Biochemist: What surface does the binder cover?

Structural biologist: A patch of loops and a neighbouring helix on a thioredoxin domain-containing protein from unclassified Bacteroides, where a small hydrophobic stretch lies among lysines and arginines. The structures and binding outcomes are all computer predictions, not measurements.

Biochemist: The target sequence is MIFDEYSYLSPGDSFPGVEIEPVESDEIITWGSDRIILLNFFIVPCKHCKKMLEYIQEHIWPDFQESDGYFVSIGREHSKEEVKEFRDQGNYLLPFAADPDRSIYSQFAQKKVPRNYLFDKEGLLVYQTRGFDLDQLSTLGKILKDLST

Our starting design, a 78-residue minibinder, is NKEERKELRAAILEAIKENIGNVKSVEFEGETFDLEDPEDLESFIYELADDFFASYGEFTPEAVEEALAEIRAFLAEQ

Each step alters the incumbent, the best design so far, and only improvements carry forward. Which binds more strongly, E29I or the incumbent?

Structural biologist: The incumbent, by prediction. Binder loop residue E29 makes a salt bridge with target K112 and a backbone hydrogen bond to target H48. Isoleucine loses both and only grazes the histidine, while binder F28 loses its own bond there.

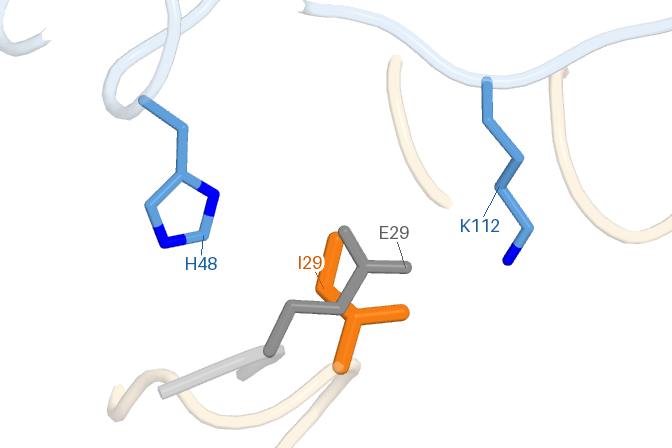
E29I beside target H48 and K112, with the old side chain gray, the new one orange and target residues blue. In every panel, a dashed line is a polar contact in that particular model; the description keeps to bonds found in a majority of the models.

Biochemist: Should R9F go into affinity maturation?

Structural biologist: No, predicted binding drops sharply. R9, in the binder's first helix, sits near the like-charged target R76, but removing that apparent repulsion brings no benefit. Phenylalanine finds no lasting partner, and the binder shifts, losing backbone bonds to target H48.

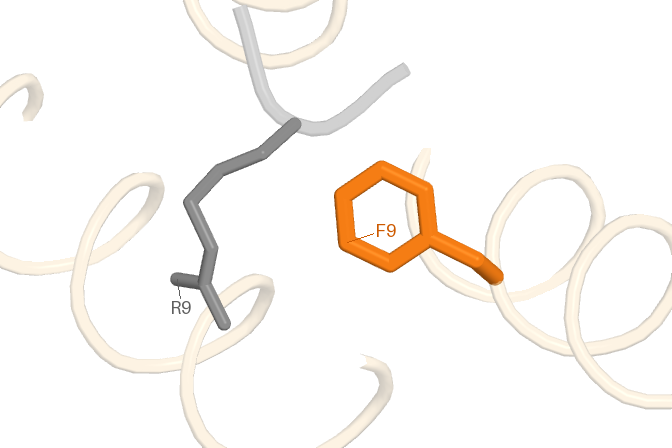
R9F, with the old binder overlaid on the new pose and no target residue close enough to draw.

Biochemist: Is R5K + R9A + S43E + Y46T worth it?

Structural biologist: Probably not; binding is predicted to fall. Binder K5 keeps the salt bridge to target E77, and A9 has no steady contact. In the binder's second helix, E43 still rests on target C46, but threonine gives up the tyrosine's packing against target P45. The pose moves, and no single swap can be blamed.

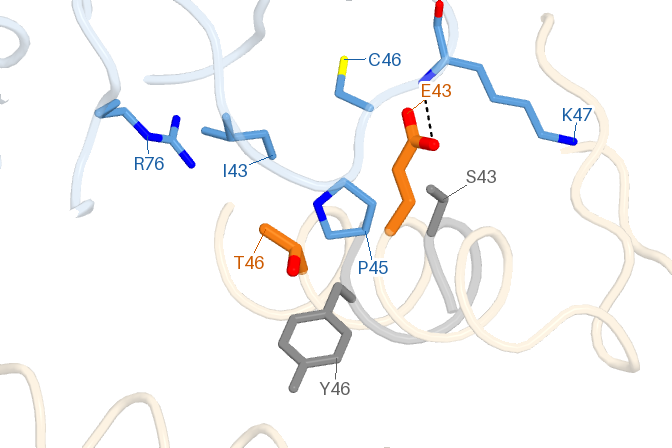
S43E + Y46T near target I43, P45, C46, K47 and R76, with the old binder overlaid on the new pose.

Biochemist: Will the target be bound less tightly after K2V?

Structural biologist: No, about equally tightly in the prediction. At this first-helix position, neither lysine nor valine makes steady contact with the target.

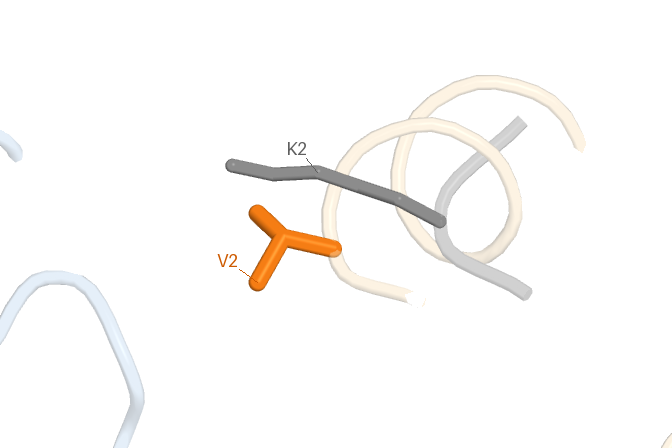
K2V, with no target residue close enough to draw.

Biochemist: If built, would Y46L beat the incumbent?

Structural biologist: Most likely, by prediction, so it carries forward. Tyrosine lies against target P45, whereas leucine covers both that proline and target I43, plausibly a better hydrophobic fit. The binder also resettles: its D50 gains a salt bridge to target R102, and its L48 a backbone bond to target K112.

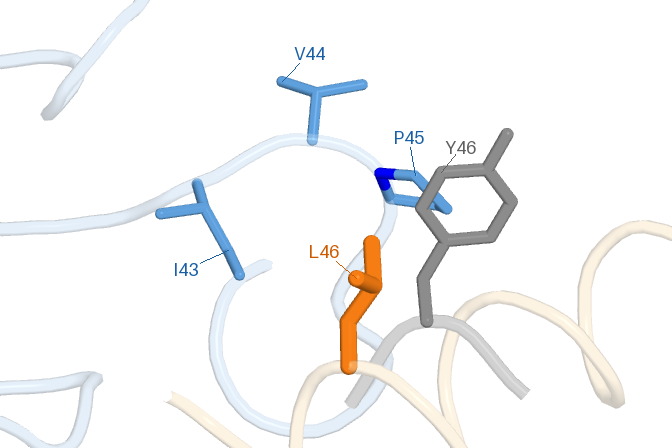
Y46L beside target I43, V44 and P45.

Biochemist: What is the expected effect of E29D?

Structural biologist: Much weaker binding is expected. The shorter acid keeps the backbone bond to target H48, but the pose shifts and both of those newly gained bonds go. That rearrangement may be the cost.

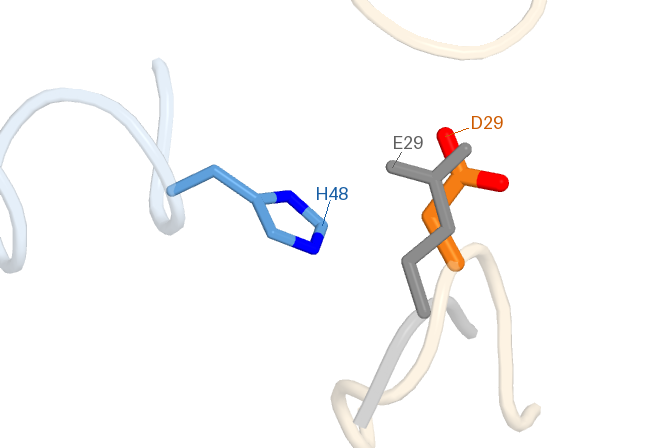
E29D beside target H48.

Biochemist: How does E39S + E42N + L46V + D50K rank against the incumbent?

Structural biologist: Far lower in predicted binding, with no reliable placement on the target. These second-helix swaps remove the acid paired with target K50, alter two residues lying on target P45, and put a positive charge where aspartate engaged target R76 and R102. Any could contribute.

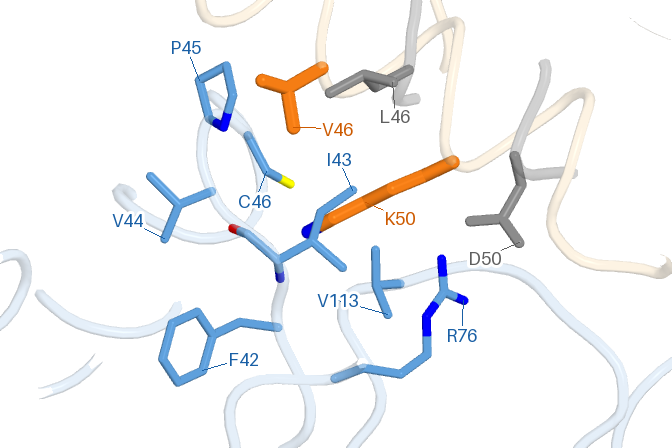
L46V + D50K overlaid on the earlier design's pose, near target I43, P45 and R76.

Biochemist: Should K2V go into maturation on this background?

Structural biologist: No, here it is predicted to undermine binding badly. Valine just brushes target P100, where lysine had no steady contact, and binder L48 loses its bond to target K112. The contacts hardly explain so large a drop.

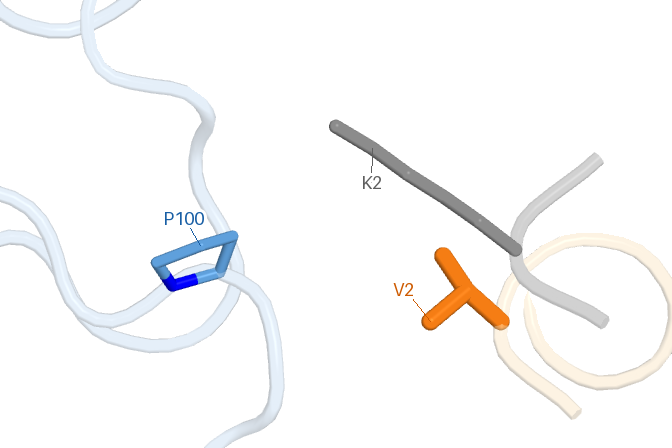
K2V near target P100, with the old binder overlaid on the new pose.

Biochemist: Is K2V + E42A + S43M + L46Y worth trying?

Structural biologist: Probably, yes. A gain is predicted, and this becomes the incumbent. In a shifted pose, binder V2 settles against target P100 and D101, while A42 keeps the contact with target P45. Methionine trades serine's hydrogen bond to the target K47 backbone for packing across target I43, P45 and C46. The restored tyrosine covers target I43 and P45 and reaches E77. This step alone cannot divide the credit.

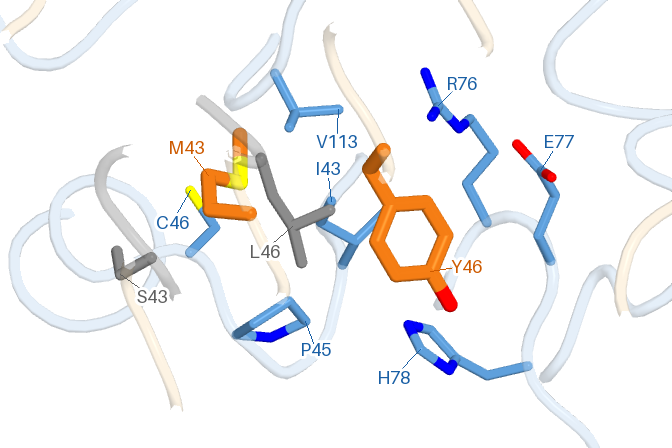
S43M + L46Y near target I43, P45, C46 and E77.

Biochemist: Will the target be bound less tightly after M43S?

Structural biologist: Yes, far less tightly by prediction. Serine regains its hydrogen bond but leaves target I43 and P45. The pose shifts, and binder Y46 also loses target I43. This reversal shows that methionine matters here, probably by filling the hydrophobic patch.

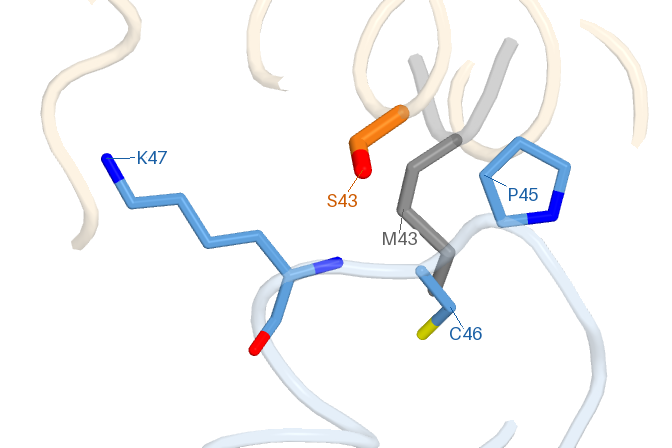
M43S near target P45, C46 and K47, with the old binder overlaid on the new pose.

Biochemist: Would an E29K variant beat the incumbent?

Structural biologist: Probably not; they are predicted to be even. Salt bridges to target K111 and K112 give way to a like charge near K111, so those bridges seem dispensable in this pose.

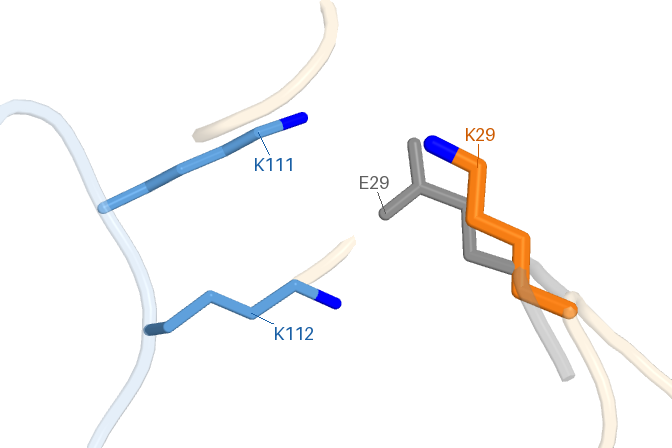
E29K beside target K111 and K112.

Biochemist: What should I expect from A54L?

Structural biologist: Enhanced binding is expected, and we keep it. Alanine, late in the binder's second helix, has no steady contact. Leucine reaches target Q110 and K111, whose side chains offer nonpolar carbon to lie against. That seems to outweigh binder M43 slipping off target P45.

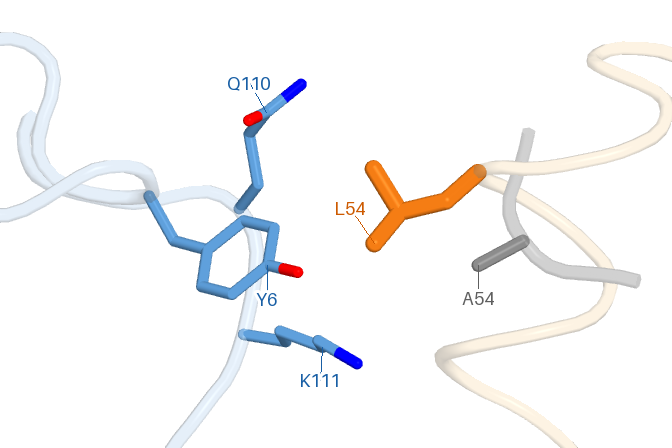
A54L near target Y6, Q110 and K111, with the old binder overlaid on the new pose.

Biochemist: Which binds more strongly, D50S or the incumbent?

Structural biologist: The incumbent, by a wide predicted margin. The binder's aspartate bridges target R76 and R102, despite the like-charged E77 nearby. Serine hydrogen-bonds to target E77 and R102, but a neutral hydroxyl apparently cannot replace a charge between two arginines. Binder L54 also loses target K111.

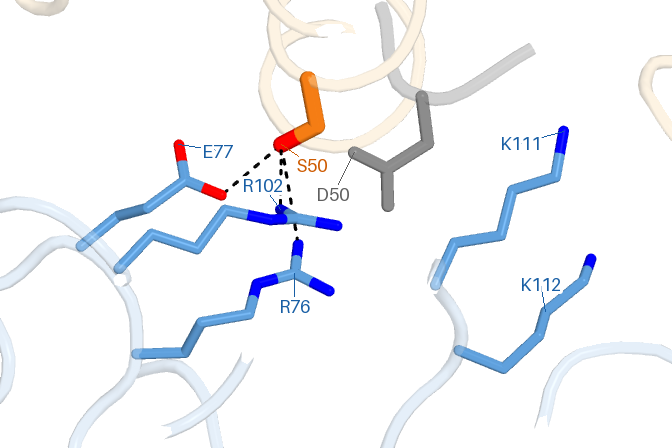
D50S among target R76, E77, R102, K111 and K112.

Biochemist: Should V2E go into maturation?

Structural biologist: No, it looks very damaging to predicted binding. Valine rests against target D101. Glutamate loses that packing and sets one acid beside another, probably causing repulsion.

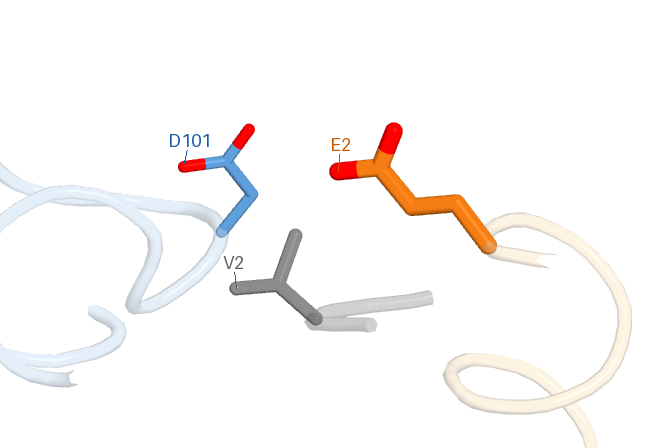
V2E beside target D101, with the old binder overlaid on the new pose.

Biochemist: Is D40Q worth it?

Structural biologist: Probably not; a steep fall in binding is predicted. This second-helix aspartate forms a salt bridge with target K47, which neutral glutamine scarcely reaches. The charge pair appears important.

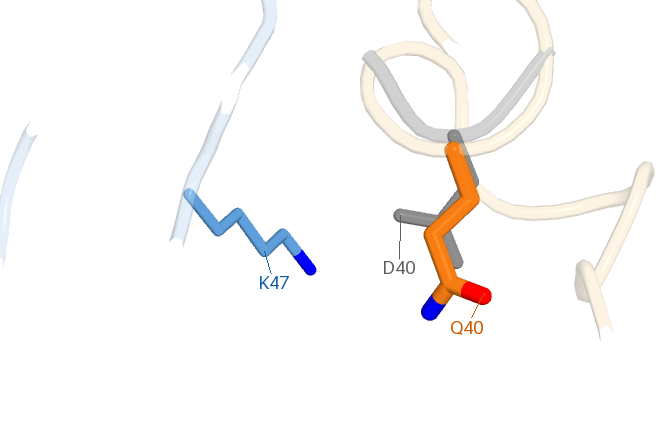
D40Q beside target K47.

Biochemist: Will R5W + D37W + E39F + Y46Q loosen the grip?

Structural biologist: Yes, greatly by prediction, and no dependable pose emerges. Aromatic rings replace the arginine against target R102 and the acids paired with target K47 and K50, while polar glutamine replaces the tyrosine on target I43 and P45. Their effects cannot be separated.

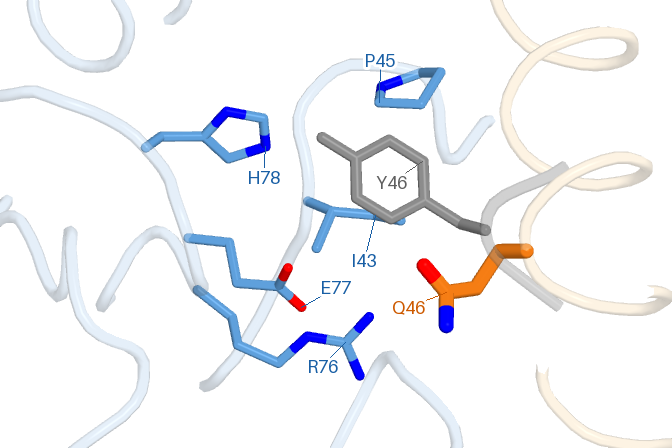
Y46Q overlaid on the earlier design's pose, near target I43, P45, R76, E77 and H78.

Biochemist: If built, would M43Y beat the incumbent?

Structural biologist: Probably not; the prediction is a tie. Tyrosine keeps methionine's contacts with target I43 and C46, adding P45 and a hydrogen bond to the target V113 backbone. Either bulky side chain seems sufficient, and methionine stays.

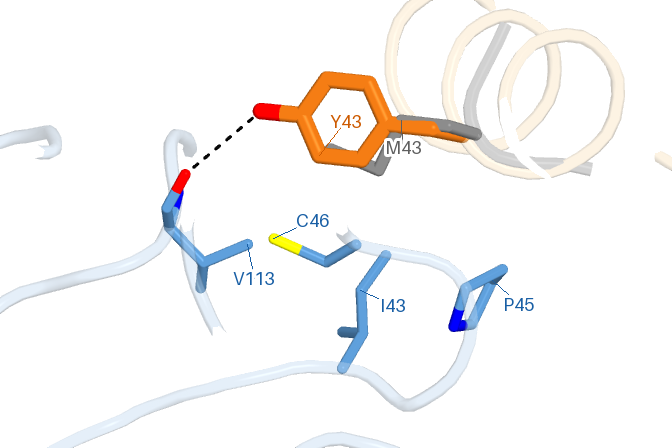
M43Y against target I43, P45, C46 and V113.

Biochemist: What is the expected effect of E29A?

Structural biologist: Essentially none on predicted binding. Alanine gives up the bridges to target K111 and K112 and only skims the latter. As with lysine here, losing the acid costs little in this pose.

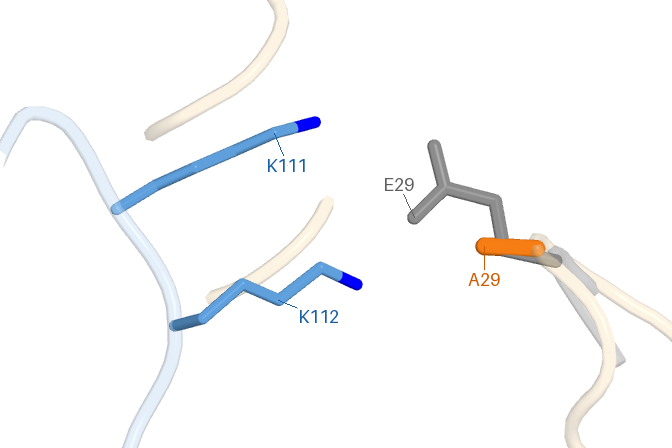
E29A beside target K111 and K112.

Biochemist: Which design comes out best overall?

Structural biologist: The one carrying K2V + E42A + S43M + A54L, with position 46 back at tyrosine. It is predicted to bind far better than the start, and its modelled interface is confident. Its sequence is NVEERKELRAAILEAIKENIGNVKSVEFEGETFDLEDPEDLAMFIYELADDFFLSYGEFTPEAVEEALAEIRAFLAEQ

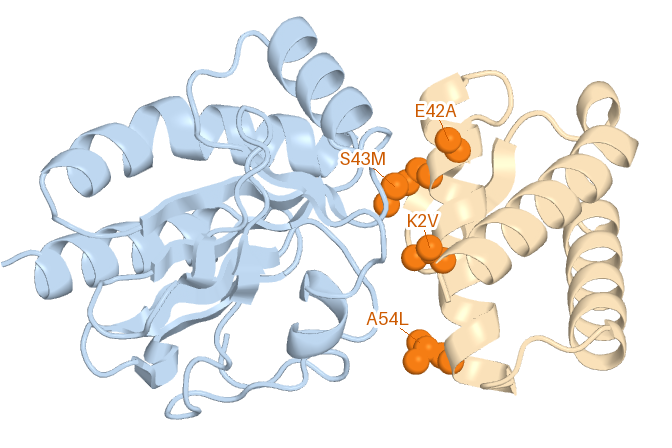
The final complex, with the target pale blue, the binder pale orange and side chains that differ from the start as orange spheres.

Biochemist: So what does this target want from a binder?

Structural biologist: The predictions favor hydrophobic cover over target I43, P45 and C46, with methionine or tyrosine at binder position 43 and a large residue, tyrosine or leucine depending on its neighbours, at 46. Leucine at 54 extends the interface to target Q110 and K111. They also favor acids facing the target's positive charges, above all binder D40 against target K47 and binder D50 between target R76 and R102.

They disfavor neutralizing either acid, shrinking position 43 to serine, or placing glutamate at position 2 beside target D101. Valine suits that position in the final design, though it brings no predicted gain on earlier backgrounds. Binder position 29 is sensitive in the early poses, where its backbone bonds to target H48, and tolerant later, so each swap needs judging in its own background.